User: A tryptophan sits in a loop beside the strands that form the binding site on my target, a bacterial PH domain-containing protein.

The target sequence is: MSVLSSLEEYSRWIAALPARFPEIEHSTLCLWTIDSQRALLKGEVVFGGNVRLRVMEALNLRQGRILEYSYEVYRGDRKLYWYDPWPHPDDPRLASTYPHHKHMPPDIKHHRVPAPGLSFTEPNLLMLIAEIRRDLLGNTSL

The starting minibinder, 80 residues long, is: NPGDSEEERVRKLMSKIYGNVPLAKMMAQGKIPVTPEALKEFEDLYEAAKKNEDDDPEYRVILRLFKSTVEDMRERLAAQ

The predicted pose of the binder on its target:
């Protein structure tokens, strides 16, 4: 059972993220339908230290599926890494998580690595926020 | 425009897709009839945009929404 099948449930789930993660300073994420089946999620989740996660998802609510996504992580104006599922079938290094992959420095536009944990059928935002907490905001043992 | 970079050509294709979303949506919902000509035009537009290996994720998300809408047009035409 996936929240991705209901506009109301996914919207509520998204709106609850700042309460679940105190590191979130604010969120502008908004989910709205294009029509009876298709929805767009767009916005940013803002953390301390000028770190932000920019989110776009194309969804089919009838199928409970993310059709396409973009997750970009910035510090200030600098893009630190991003995830997208654009297919690269000619790159065998990406096969283990096909078509999901992560772009990272050096040469962020062309440097792609496997992206375990991304899904088209389950929300990705928890994994993404946990990664930001762990890697960019330091150990949360504050 | 013969001076256009590939990036500019991709932006022009995506602008054309954005402009056709309302029409494609109305056809996919059955508010106006789907014609084979409109379906062909939109399928060709999608394929032209898809060929670009642009790493702009926003364009890819919008492109995928357009593809989903065109698929519903095809299903509706087949059922008419």

How do they meet?

Expert: That tryptophan is target W86. The binder's third helix touches it and lies across the strands, meeting target M56, E68 and R38, while helix 1 reaches target I34 and D35. All structures and binding changes here come from computation, not experiment. Each variant is compared with the baseline, the best design so far.

User: What does V61→A do? In helix 3, binder V61 rests against target M56, A58, E68 and Y69.

Expert: Predicted affinity increases greatly, and this becomes the baseline. The alanine touches only target M56, which binder P57 now also reaches. A smaller side chain probably lets the helix settle against the strands.

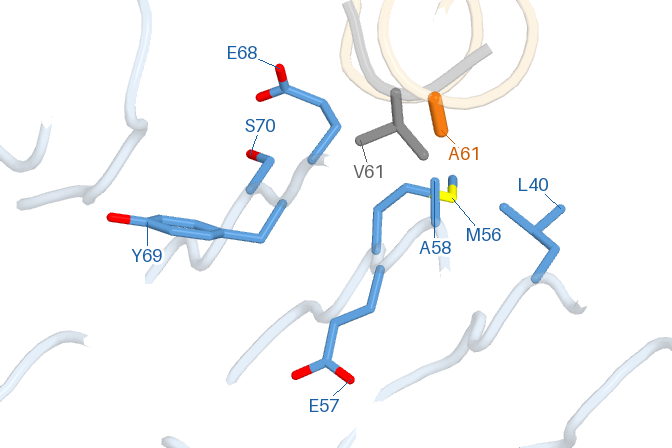
V61→A near target M56, A58 and E68, with the old side chain gray, the new orange and target residues blue. Dashes in these pictures mark polar contacts in a single prediction; the discussion ignores those that don't recur across predictions.

User: And R64→F? Binder R64 lies against target L67 and E68.

Expert: It is predicted to be very harmful, so arginine stays. The binder has no reliable placement, leaving no contacts to explain the loss.

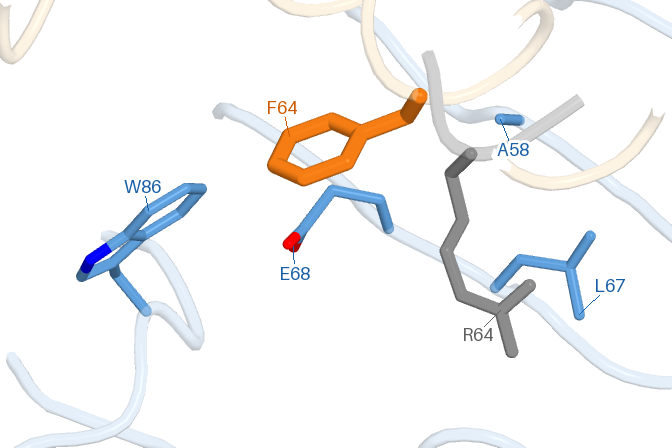
R64→F near target L67, E68 and W86.

User: Binder D72 hydrogen-bonds to target Q37 and forms a salt bridge with target R38. What about D72→I?

Expert: Predicted affinity decreases sharply, and aspartate is kept. No dependable binding geometry emerges, plausibly because isoleucine can supply neither polar interaction.

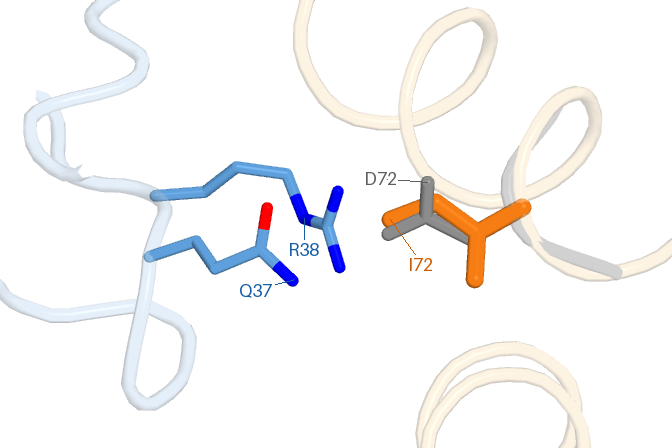
D72→I laid onto the earlier pose, near target Q37 and R38.

User: How does P57→M fare? Early in helix 3, this proline touches target M56 and S70.

Expert: Predicted affinity is about unchanged, so the baseline stands. Methionine adds target R54 and E72, and binder D55 reaches target W82, but binder R60 leaves target E68. These shifts may offset one another.

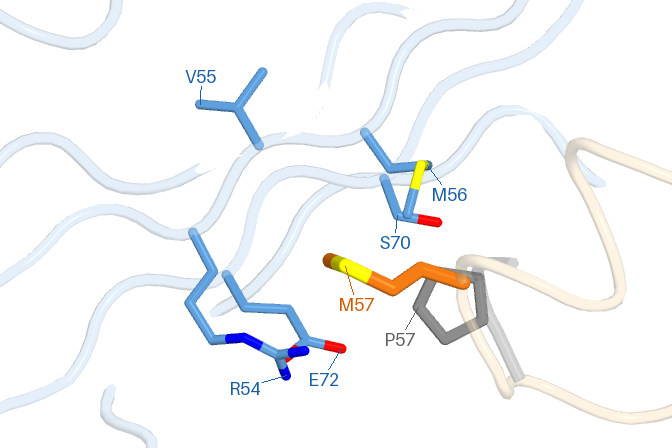
P57→M near target R54, M56, S70 and E72.

User: What about K25→L + K50→F? Binder K25 touches target D35 and hydrogen-bonds to target I34's backbone. Binder K50, in helix 2, currently has no stable contact.

Expert: Together they are predicted to improve binding greatly, and both enter the baseline. Leucine lies against target I34 and D35, and phenylalanine against target W86. Nonpolar packing likely suits these loops, though neither substitution can be credited alone.

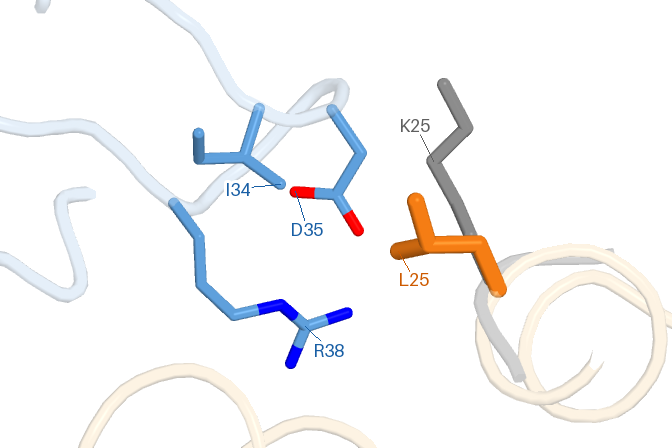
K25→L near target I34 and D35.

User: And E58→R? Binder E58 forms a salt bridge with target K42 and touches target M56.

Expert: This charge reversal is predicted to impair binding severely and is dropped. The binder's position becomes uncertain, perhaps because arginine repels the lysine that glutamate attracts.

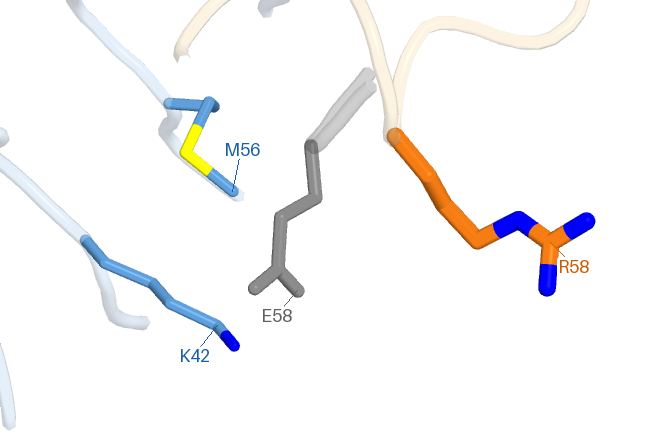
E58→R laid onto the earlier pose, near target K42 and M56.

User: What does R64→F do on this baseline? The arginine still touches target L67 and E68, now with a salt bridge to the latter.

Expert: Here it is predicted to be harmless, without a gain, so arginine remains. Phenylalanine touches both residues and target W86, which binder L63 also meets. Binder R60 packs against target D84, while binder E53 nears that like charge. The improved interface may tolerate a substitution that the earlier one cannot.

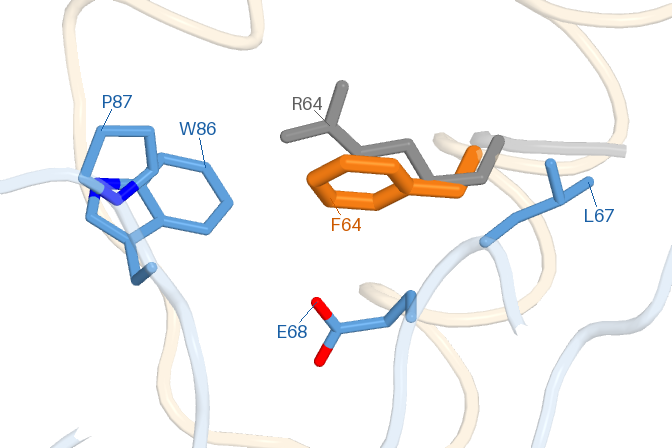
R64→F near target L67, E68 and W86.

User: What about P57→A, where proline contacts target M56 and S70?

Expert: Predicted affinity holds level, and proline stays. Alanine keeps only target M56, suggesting that the serine contact contributes little.

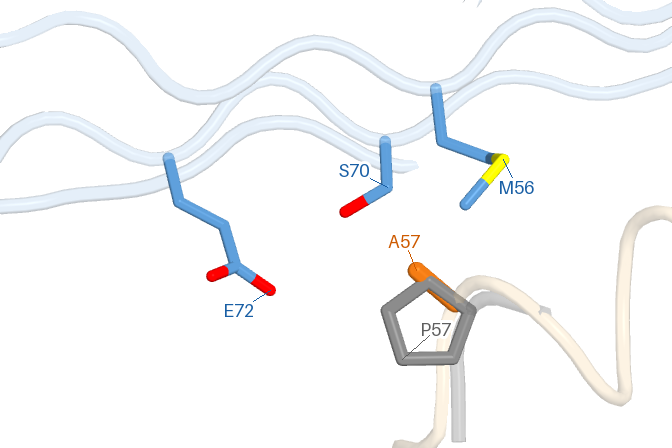
P57→A near target M56 and S70.

User: Binder E53, in the loop before helix 3, leans on target W86. What follows from E53→S?

Expert: The substitution is predicted to be harmless but no better, and is not kept. Serine only grazes the tryptophan, so the glutamate's contact seems dispensable.

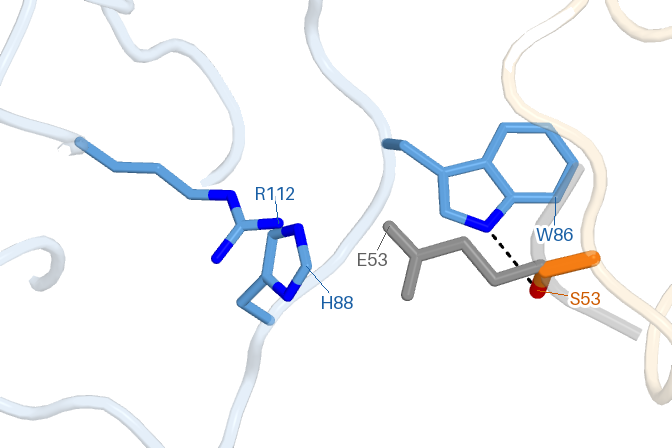
E53→S near target W86, H88 and R112.

User: And T69→W? Binder T69 hydrogen-bonds to target R38.

Expert: Predicted affinity hardly moves, leaving the baseline as it is. Tryptophan packs against target I34 and R38 and hydrogen-bonds to target D35, while binder L63 gains target W86. However, binder L25 loses target I34 and binder E53 approaches negatively charged target D84, so gains and losses may cancel.

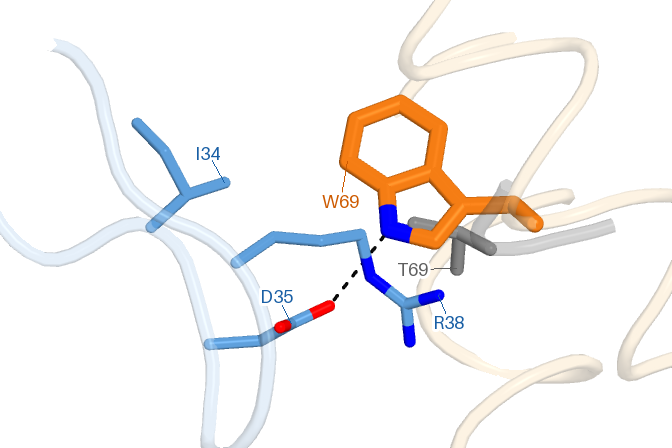
T69→W near target I34, D35 and R38.

User: How about F50→I + P57→W? Binder F50 touches target W86, and the proline touches target M56 and S70.

Expert: The pair is predicted to be very harmful and is discarded. Isoleucine scarcely reaches target W86, while the new tryptophan keeps proline's partners and adds target K42. Binder R60 switches its salt bridge from target D84 to E68, and binder A61 loses target M56. Lost aromatic packing, a helix displaced by bulk, or both could be responsible.

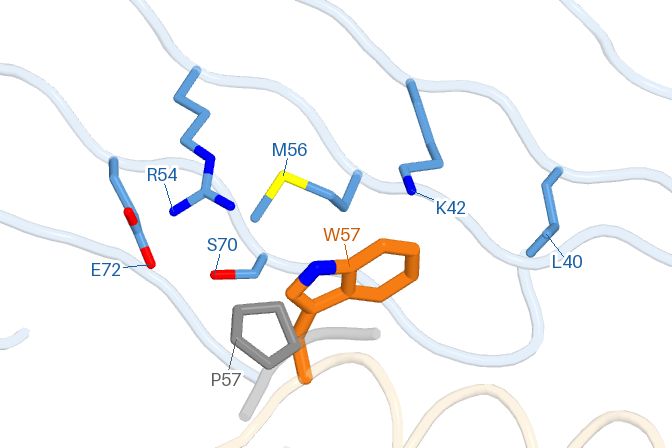
P57→W near target K42, M56 and S70.

User: What of E53→W + D72→Y? The glutamate touches target W86, and the aspartate bonds with target Q37 and R38.

Expert: Predicted affinity decreases steeply, so neither is kept. The complex has no trustworthy arrangement. Losing the aspartate is the likelier cause, given D72→I, but this variant does not separate the two.

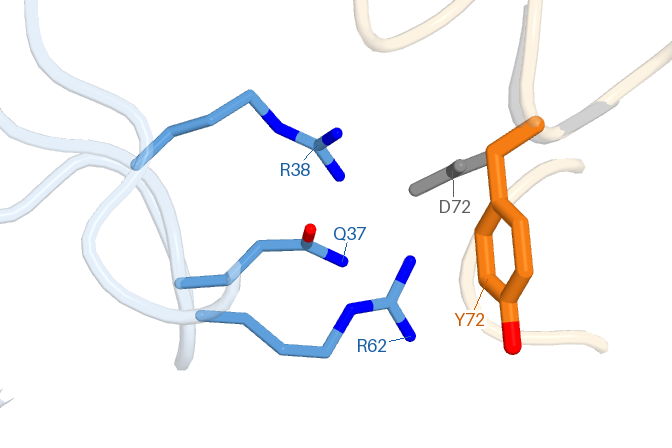
D72→Y laid onto the earlier pose, near target Q37, R38 and R62.

User: And E53→W + S68→E? Binder E53 touches target W86, while binder S68 hydrogen-bonds to target R38 and N60, including a backbone bond with the arginine.

Expert: They are predicted to impair binding greatly, and the baseline holds. Tryptophan maintains contact with target W86, but the new glutamate merely rests against target R38. The lost hydrogen bonds may be the cause, although E53→W could contribute.

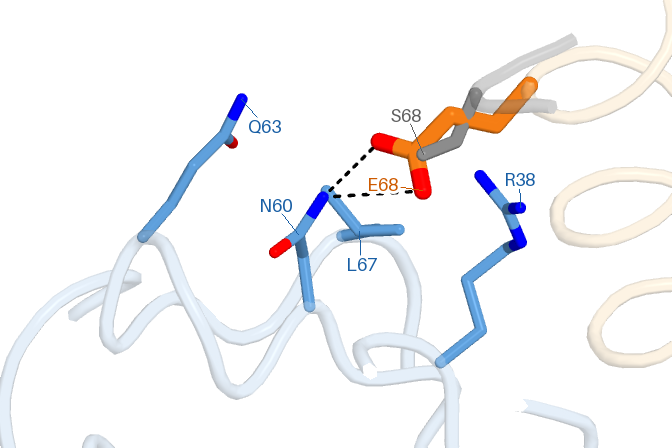
S68→E near target R38 and N60.

User: Binder D54, in the loop, has no lasting target contact. What does D54→I do?

Expert: It is predicted to be helpful and joins the baseline. Isoleucine packs against target W86, while binder E53 leaves that ring and binder P57 leaves target M56. A nonpolar side chain probably suits the tryptophan better than an acidic one.

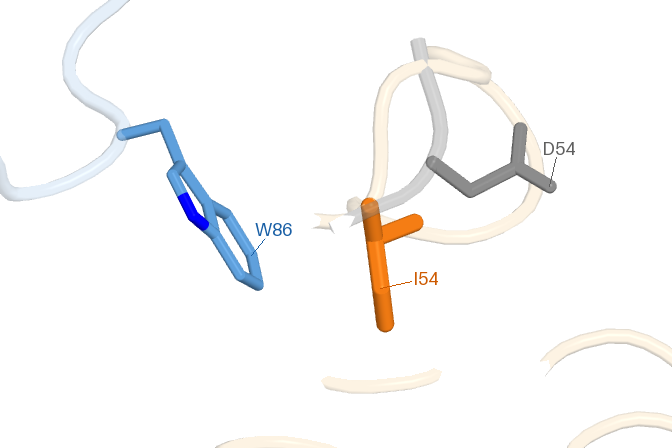
D54→I near target W86.

User: What about Q29→E + P57→A? Binder Q29, in helix 1, brushes target D35, and the proline now rests on target S70.

Expert: Predicted affinity stays about the same, and neither is adopted. Glutamate sits near the like charge of target D35, and alanine only skims target M56 and S70. Both original contacts appear peripheral.

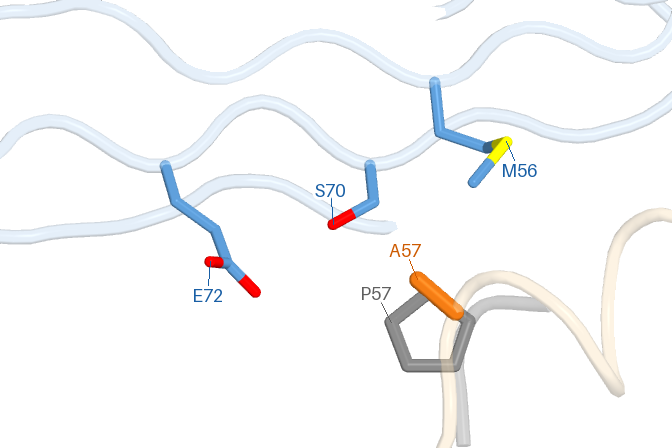
P57→A near target M56 and S70.

User: And I54→V, where isoleucine meets target W86?

Expert: Valine is predicted to be harmless, with no advantage, so isoleucine stays. It still contacts the tryptophan, suggesting that either branched nonpolar side chain suffices.

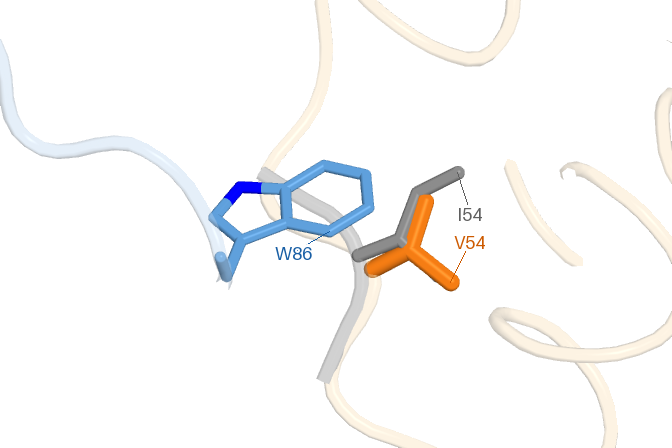
I54→V near target W86.

User: How does S15→I + A61→V fare? Binder S15, in helix 1, has no regular target partner, and binder A61 touches target M56.

Expert: Predicted affinity decreases, and the pair is dropped. Isoleucine finds no partner either. Valine touches target M56, A58 and E68, while binder L25 loses target I34. Given V61→A, the valine probably props the helix away despite its extra contacts.

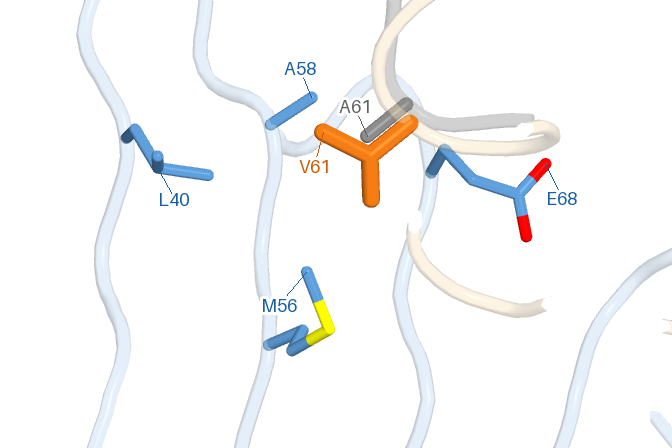
A61→V near target M56, A58 and E68.

User: What about L63→I + R64→L? Binder L63 grazes target W86, and binder R64 touches target L67 and pairs with the charge of target E68.

Expert: This combination is predicted to be harmful and is not kept. Isoleucine makes no stable contact, while the new leucine keeps arginine's neighbours without the salt bridge. Since R64→F can lose that bridge harmlessly, leucine may lack phenylalanine's compensating reach to target W86, or L63→I may contribute.

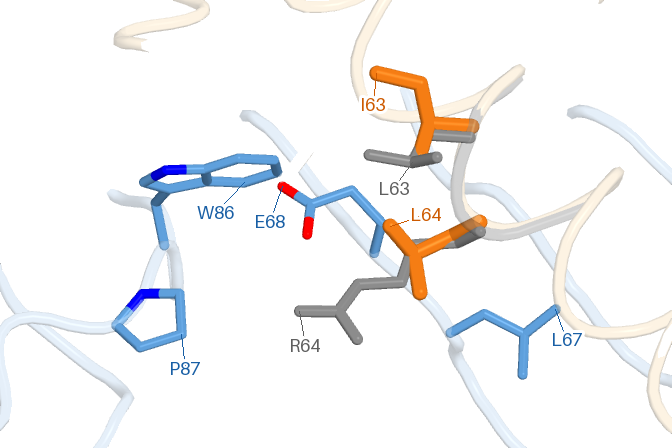
L63→I + R64→L near target L67, E68 and W86.

User: Which design comes out best overall?

Expert: The one carrying K25→L + K50→F + D54→I + V61→A, whose predicted affinity is far above the start's and whose modelled interface is confident.

Its sequence is: NPGDSEEERVRKLMSKIYGNVPLALMMAQGKIPVTPEALKEFEDLYEAAFKNEIDDPEYRAILRLFKSTVEDMRERLAAQ

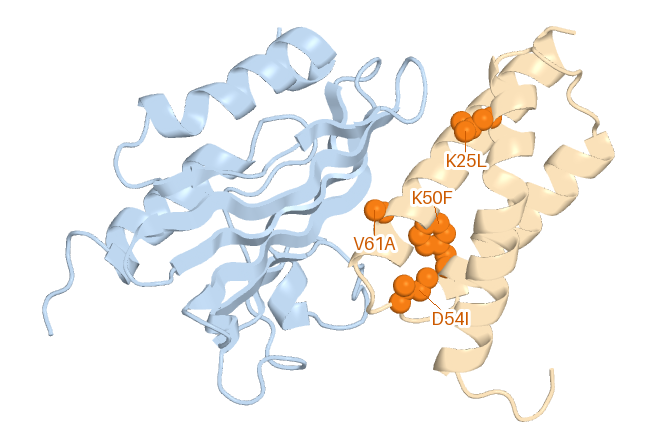
The final complex, target pale blue and binder pale orange, with side chains that differ from the start as orange spheres.

User: What does this target want from a binder?

Expert: The predictions favor a helix across the strands with a small residue, alanine, at binder position 61, facing target M56. They also favor nonpolar packing on the loops: isoleucine or valine at binder 54 against target W86 and, as a pair, binder F50 on that same ring and binder L25 by target I34.

Polar contacts complete the interface. The predictions favor retaining binder D72 and probably S68 around target R38, and acidic binder E58 near target K42. Binder R60 and R64 form salt bridges with target D84 and E68, though the need for arginine at 64 depends on context.

Binder positions 53, 57 and 69 accept some substitutions without predicted gain. The predictions disfavor extra bulk at binder 61, positive charge at 58 and loss of the aspartate at 72. Tryptophan at binder 53 or 57 and glutamate at 68 also merit caution, although each appears only alongside another substitution.